Target, a CS domain-containing protein from Rhabditomorpha: MATTSVKNHVDEQERDSAPGPLGCKYDDSLTELHIQLVVPGIREKSFMKASNTQVFLKSDCTSLSCHIEIIKVNKKVKPPMKTVIDRRFYEVEKFPGEISDVSFRLKKNCCILIIRKKVPQSWANFMSQSGF

Starting nanobody, numbered sequentially along the chain: QVQLQESGGGLVQAGGSLRLSCAASGSTSRIYLMGWYRQAPGKEREFVAAILSDGEEVYRDSVKGRFTISRDNAKNTVYLQMNSLKPEDTAVYYCAADLKEGYEYSTYWGQGTQVTVSS

In silico complex, binder last:
């Protein structure tokens, strides 16, 4: 089951000035590329708690744009007030092949992007030469 | 823990046909893709055709209509029927399997089988 962001909210000036993740790690298969984005403060979603993180993920046939917001909830007021306390941006201008779907999964201090390839092929050579 | 055995390569004249087979053995229950890749001398290995666990078939554009991939689930075997072969199809053909176990994956390759198409 692929999951995409429900809301795409990206301000051009905000995007240009915001930092990226602290680091990236790639895991490549014939069918998928996984990109692990290190973002301190991300909490893993559980059955008992909603995630403190919103992810806005857009793609076209060879590119990807990801906007991550960490949310603090002030429960001292009624109704509880939500504040964005951190914003991170990550973009890939051009993958070595077309993508058919993008989704994400959250873990403690990271967001894992899941990129499904249209043509099942390793991208390892491109990643070692160019990177993302 | 998957082994892939290819067979069916050989020498054929342009316009002819060959059928490649790839039998998978070992821990095959988590195979999400089986497919064929080829490598001509001095060139990078390139995708030819694959069949996914849900039955979806994917083909390189240059082989659509000429090549057909199929699967026999009882034998864990994938076939590549290659018709209307051209000299540019000459390559070593490799079988590949992509396995997924939760969030981990593995790719396994066969040893390759030579296909030579003479003009």
């Amino acid at each position: 089951m692929a999951t995409t962001s429900v809301k795409n909210h990206v301000d051009e000036q905000e995007r240009d000035s915001a930092p990226g993740p602290l680091g990236c790690k790639y895991d490549d298969s014939l069918t998928e590329l996984h990109i692990q984005l290190v973002v301190p403060g991300i909490r893993e979603k559980s059955f008992m708690k909603a995630s403190n993180t919103q992810v806005f993920l857009k793609s076209d046939c060879t590119s990807l744009s990801c906007h991550i917001e960490i949310i603090k909830v002030n429960k001292k007021v009624k109704p509880p007030m939500k504040t964005v306390i951190d914003r991170r941006f990550y973009e890939v201008e051009k993958f070595p092949g077309e993508i058919s779907d993008v989704s994400f999964r959250l873990k403690k201090n990271c967001c894992i992007l899941i990129i499904r390839k249209k043509v099942p092929q390793s991208w390892a050579n491109f990643m070692s030469q160019s990177g993302f | 823990q998957v082994q892939l055995q290819e067979s069916g390569g050989g020498l054929v004249q342009a316009g002819g046909s060959l059928r490649l087979s790839c039998a998978a053995s070992g821990s095959t229950s988590r195979i999400y893709l089986m497919g064929w890749y080829r490598q001509a001398p001095g060139k990078e290995r390139e995708f030819v055709a694959a069949i996914l666990s849900d039955g979806e078939e994917v083909y390189r554009d240059s082989v659509k209509g000429r090549f057909t991939i199929s699967r026999d689930n009882a034998k864990n075997t994938v076939y590549l029927q290659m018709n209307s072969l051209k000299p540019e199809d000459t390559a070593v053909y490799y079988c590949a399997a992509d396995l997924k176990e939760g969030y981990e994956y593995s790719t396994y390759w066969g040893q390759g089988t030579q296909v030579t198409v003479s003009s």

All structures and binding effects were computed rather than measured.

## Mutant 1: Tyr105 to Phe

Binder Tyr105, in CDR3, rested against target Ser29. With Phe there, the interface was predicted to become stronger, and this mutant became the parent for the next change. Phe kept Ser29 and added target Glu32 and His34, suggesting that the ring settled better without its hydroxyl.

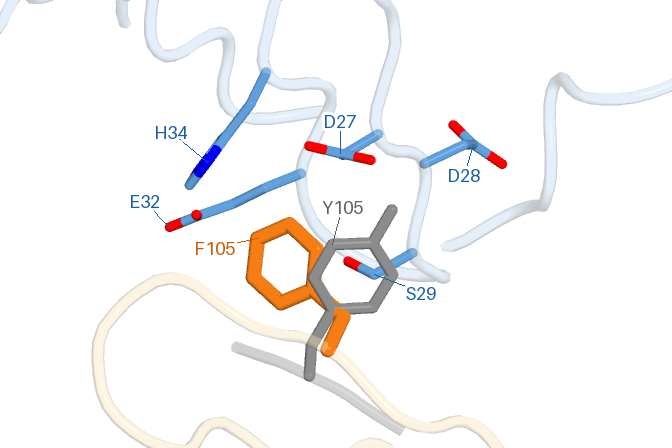
Tyr105 to Phe, with the old side chain gray, the new one orange, and target Asp27, Asp28, Ser29, Glu32 and His34 blue. Dashes in these pictures mark polar contacts in a single prediction; only those that persist from model to model count as bonds in the text.

## Mutant 2: Phe105 to Leu

Phe105 touched target Ser29, Glu32 and His34. The modelled interface with Leu was far better than the parent's, and Leu was kept. It met target Asp27, Ser29 and His34, where a smaller nonpolar side chain probably fitted more easily than either ring.

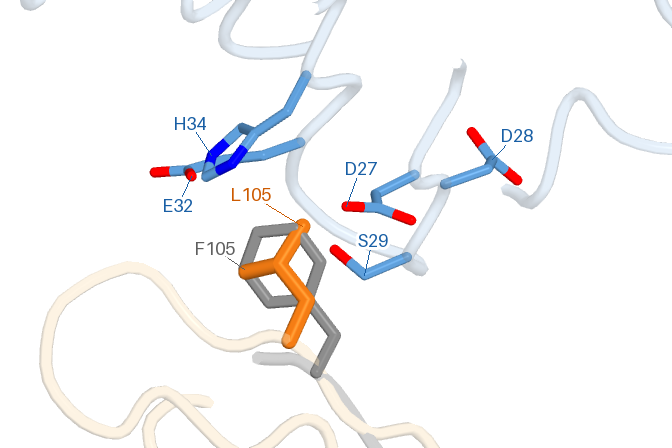
Phe105 to Leu, beside target Asp27, Ser29, Glu32 and His34.

## Mutant 3: Ala50 to Met

Ala50, in CDR2, grazed target Pro120. The Met mutant was predicted to bind far less strongly than the parent and was dropped. It could not be placed reliably on the target, perhaps because the long side chain crowded Pro120.

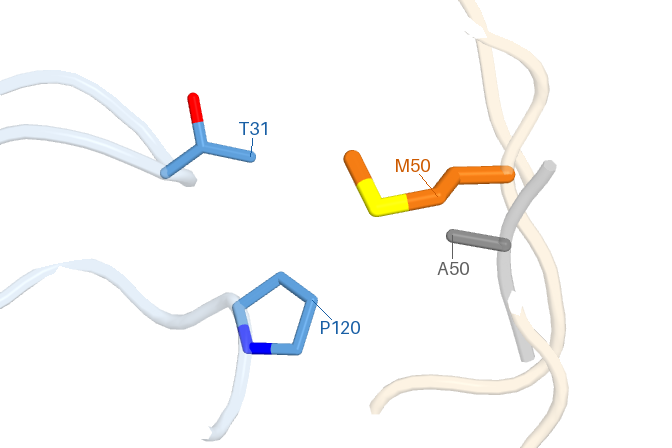
Ala50 to Met, near target Thr31 and Pro120.

## Mutant 4: Tyr32 to Phe

Tyr32, in CDR1, lay against target Thr31. Phe made little difference to computed complex formation, so the parent stayed. It touched target Thr31 and Arg116, while binder Tyr37 lost its packing against target Pro120 and binder Arg45 its backbone hydrogen bond to target Gln121. The hydroxyl seemed dispensable.

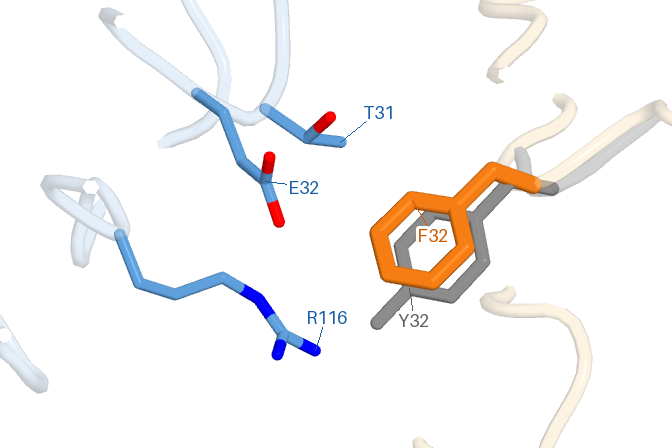
Tyr32 to Phe, with target Thr31, Glu32 and Arg116.

## Mutant 5: Ala96 to Ile

Ala96, in CDR3, only brushed target Leu30. With Ile, the interface was predicted to become much weaker, and the change was discarded. No dependable binding geometry emerged; the branched side chain may have lacked room.

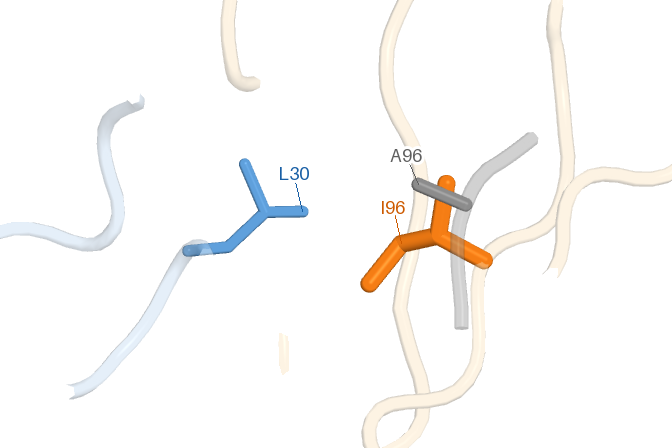
Ala96 to Ile, near target Leu30.

## Mutant 6: Asp98 to Lys

Asp98, in CDR3, sat against a target loop, hydrogen-bonding to Ser29, Thr31 and the backbone of Leu30 and Thr31. The predicted interface with Lys was far worse, and the parent stood. The model found no convincing complex, plausibly because a positive amine cannot replace a carboxylate as a hydrogen-bond acceptor.

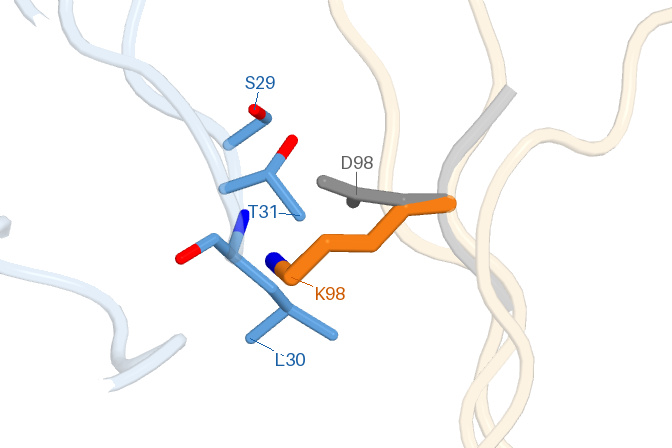
Asp98 to Lys, laid onto the parent's pose beside target Ser29, Leu30 and Thr31.

## Mutant 7: Ala96 to Gly

Ala96 made marginal contact with target Leu30. The Gly mutant was expected to bind about as strongly as the parent and was not kept. Contact remained marginal, so the methyl group apparently contributed little.

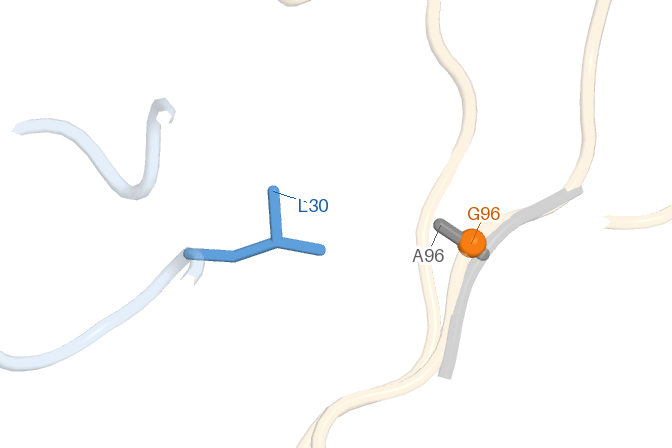
Ala96 to Gly, near target Leu30.

## Mutant 8: Leu52 to Tyr and Asp98 to Glu

Leu52, in CDR2, had no lasting target contact, while Asp98 held the target's Ser29–Thr31 loop. The pair brought a predicted gain in complex formation and became the parent. Tyr52 reached target Thr31, Glu98 preserved the hydrogen bonds, and binder Glu56 gained a salt bridge with target Arg116.

Binder Lys100 no longer sat near the like charge of Arg116, though binder Arg45 lost its bond to target Gln121 and binder Leu105 its contact with target Asp27. Added packing and better charge pairing may have helped, but neither change was tested alone.

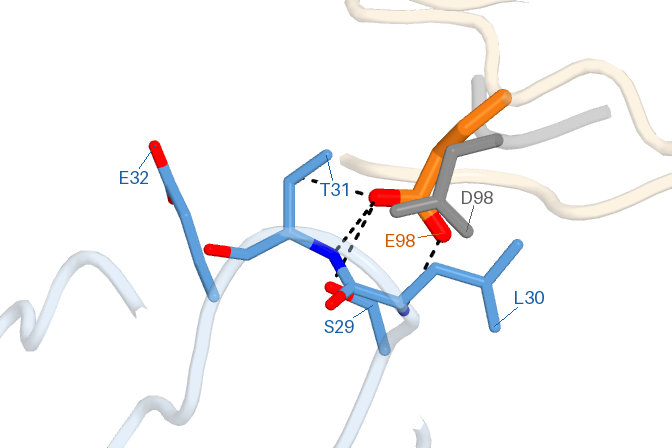
Asp98 to Glu, with target Ser29, Leu30, Thr31 and Glu32.

## Mutant 9: Glu56 to Gln and Glu98 to Tyr

Glu56, in CDR2, paired with target Arg116, and Glu98 hydrogen-bonded to the target loop. Under both changes, the modelled interface became far weaker, and they were dropped. No reliable placement was found. Swapping the acid at 98 for a bulky ring was a likely cause, though inseparable here from the lost charge at 56.

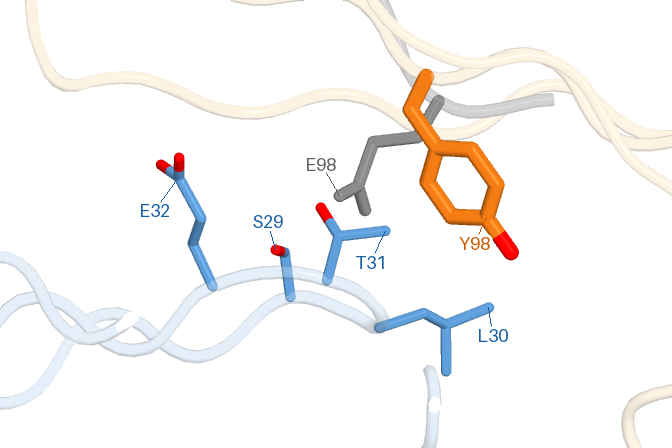
Glu98 to Tyr, with target Ser29 through Glu32.

## Mutant 10: Arg30 to Leu and Ser53 to Asn

Neither binder Arg30, in CDR1, nor Ser53, in CDR2, steadily touched the target. The mutant's predicted interface roughly equalled that of the parent, which stayed. The new residues made no steady contact either, probably explaining the tie.

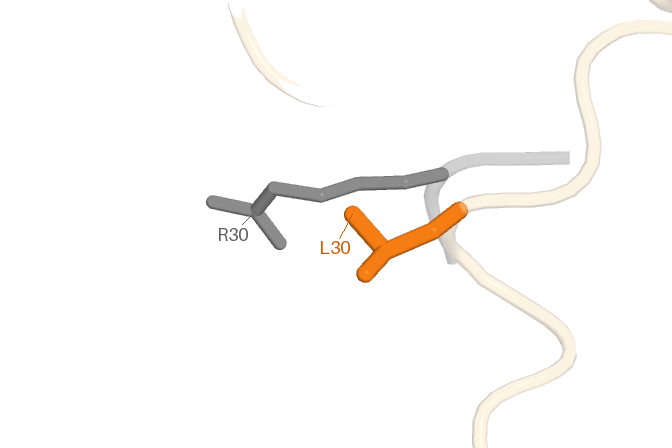
Arg30 to Leu, with no target residue close enough to draw.

## Mutant 11: Glu98 to Leu

Glu98 hydrogen-bonded along target Ser29–Thr31. The Leu mutant was predicted to bind less strongly than the parent and was set aside. Leu touched only target Thr31, with which binder Leu33 lost contact. The missing hydrogen bonds were the likely cost.

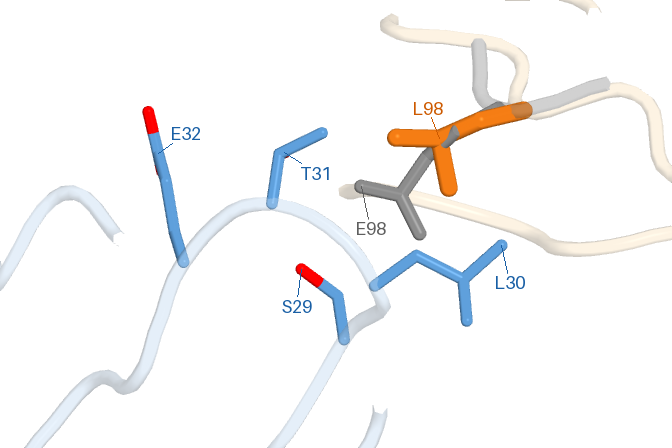
Glu98 to Leu, beside target Ser29 through Glu32.

## Mutant 12: Glu98 to Met

The same loop-binding Glu98 was changed to Met. The computed consequence was a loss in binding, so Glu stayed. Met lay along target Ser29, Leu30 and Thr31 without hydrogen bonds, and binder Leu33 again lost Thr31. Similar packing apparently could not replace the carboxylate.

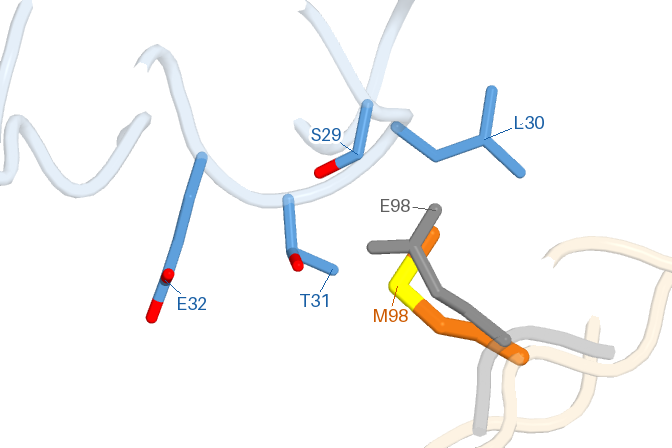
Glu98 to Met, beside target Ser29 through Glu32.

## Mutant 13: Glu57 to Leu

Glu57, in CDR2, had no consistent partner on the target. With Leu, the predicted interface became neither clearly stronger nor weaker, and the parent remained. Leu found no partner either, suggesting a position outside the interface.

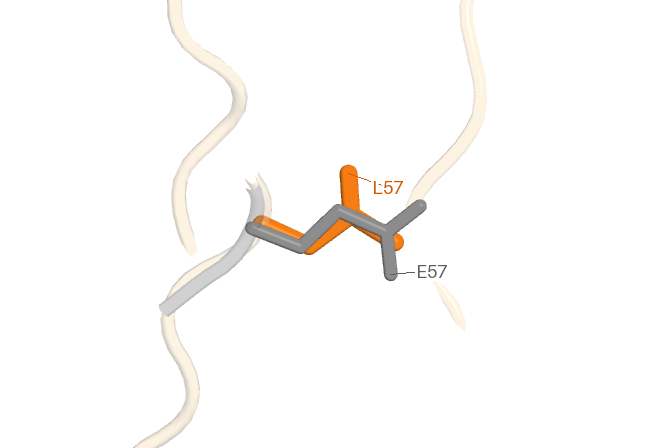
Glu57 to Leu, with no target residue within drawing range.

## Mutant 14: Arg30 to Leu

Binder Arg30, which lacked stable target contact, was now changed alone. The modelled interface was about level with the parent's, and Arg stayed. Leu also failed to engage the target, as in mutant 10.

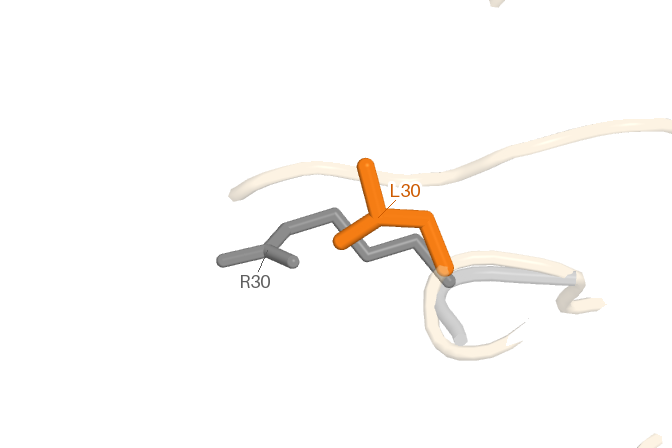
Arg30 to Leu, with no target residue near enough to show.

## Mutant 15: Tyr32 to Asp and Lys100 to Arg

Binder Tyr32 touched target Thr31, and Lys100, in CDR3, formed a salt bridge with target Glu32. The mutant was expected to bind about as strongly as the parent and was not adopted. Arg100 kept the bridge but sat near positive target Arg116, which Asp32 only grazed and binder Glu56 no longer paired with. The conserved charge at 100 may have cushioned these shifts.

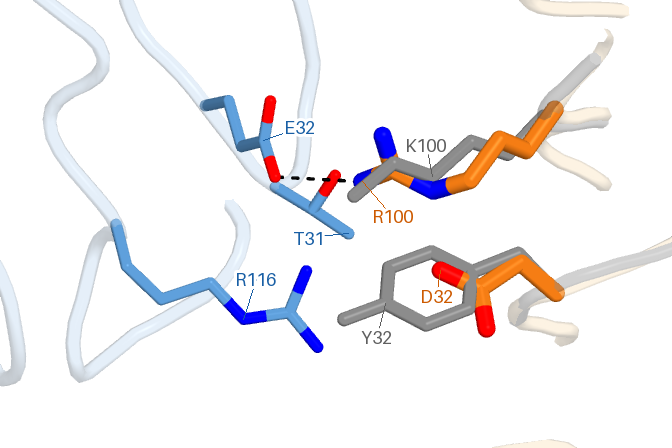
Lys100 to Arg and Tyr32 to Asp, with target Thr31, Glu32 and Arg116.

## Mutant 16: Val58 to Ile

Val58, in CDR2, leaned on target Pro120. Ile made no appreciable difference to predicted binding, so Val stayed. Ile kept that nonpolar contact, while binder Tyr52 lost target Thr31 and binder Glu56 its bridge to target Arg116, hinting that neither interaction was essential.

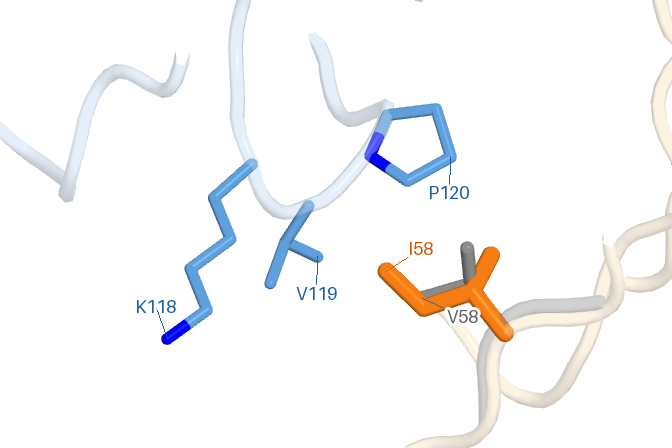
Val58 to Ile, beside target Lys118, Val119 and Pro120.

## Mutant 17: Leu33 to Asn and Tyr103 to Trp

Leu33, in CDR1, spanned target Thr31 and Pro120, and Tyr103, in CDR3, lay on target Arg105 and Ile114. Under these changes, the interface was predicted to weaken, and both were dropped. Trp kept Tyr's contacts, but Asn33 lost Pro120. Binder Tyr32 traded its Thr31 packing for a hydrogen bond to target Glu32. Lost nonpolar cover over the proline was a plausible cause, although neither change was isolated.

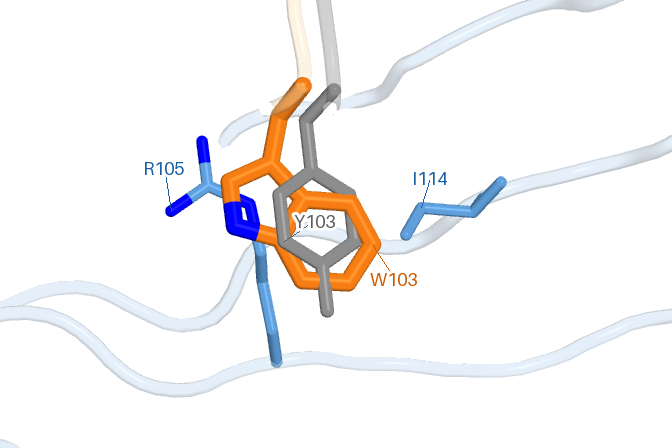
Tyr103 to Trp, with target Arg105 and Ile114.

## Mutant 18: Tyr32 to Asp

Binder Tyr32, resting on target Thr31, was changed to Asp alone. The computed interface roughly matched that of the parent, which was retained. Asp32 formed a salt bridge with target Arg116, but binder Glu56 lost its own and binder Lys100 came near that like charge. These effects may have cancelled.

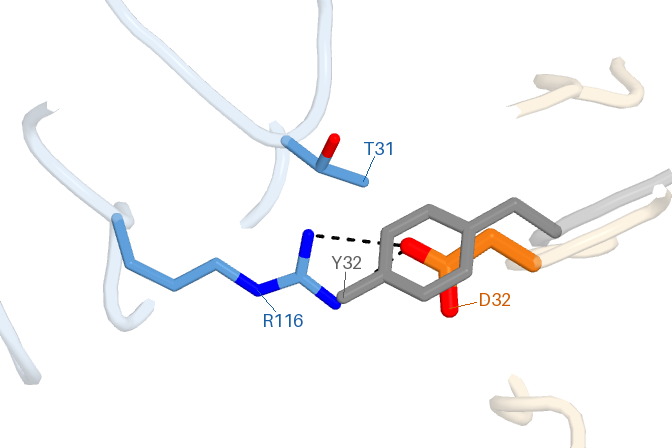
Tyr32 to Asp, with target Thr31 and Arg116.

## Best design and what the predictions favored

Mutant 8 was the best design, with predicted binding far better than the start's. It carried Leu52 to Tyr, Asp98 to Glu and Tyr105 to Leu.

Final sequence: QVQLQESGGGLVQAGGSLRLSCAASGSTSRIYLMGWYRQAPGKEREFVAAIYSDGEEVYRDSVKGRFTISRDNAKNTVYLQMNSLKPEDTAVYYCAAELKEGYELSTYWGQGTQVTVSS

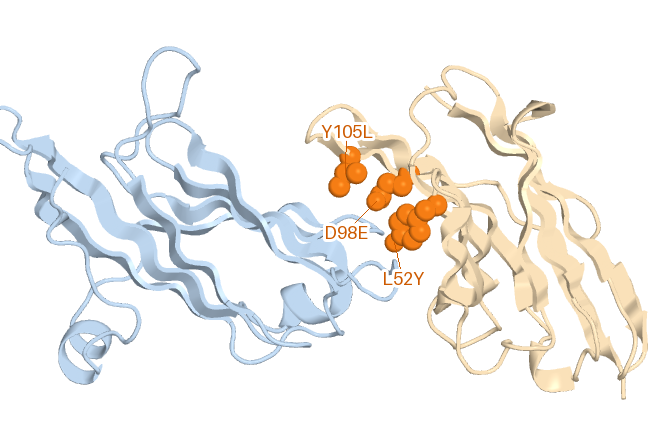
The whole final complex, with the target pale blue, the binder pale orange and side chains that differ from the start as orange spheres.

The predictions favored an acid at binder position 98, hydrogen-bonding to the target's Ser29–Thr31 loop, and Leu over an aromatic ring at 105. Nonpolar and aromatic side chains at binder positions 33, 37, 47 and 58 surrounded target Pro120, while binder Tyr37, Thr107 and Trp109 covered target Leu30. A positive residue at 100 paired with target Glu32, and an aromatic at 103 lay on target Arg105 and Ile114. Binder Tyr52 was supported only together with Glu98.

The changes to avoid were nonpolar or positive residues at 98, bulk in place of Ala50 or Ala96 and, less certainly, Tyr at 98 or a polar residue at 33. The substitutions tried at binder positions 30, 32, 53, 57 and 58 left predicted binding about the same.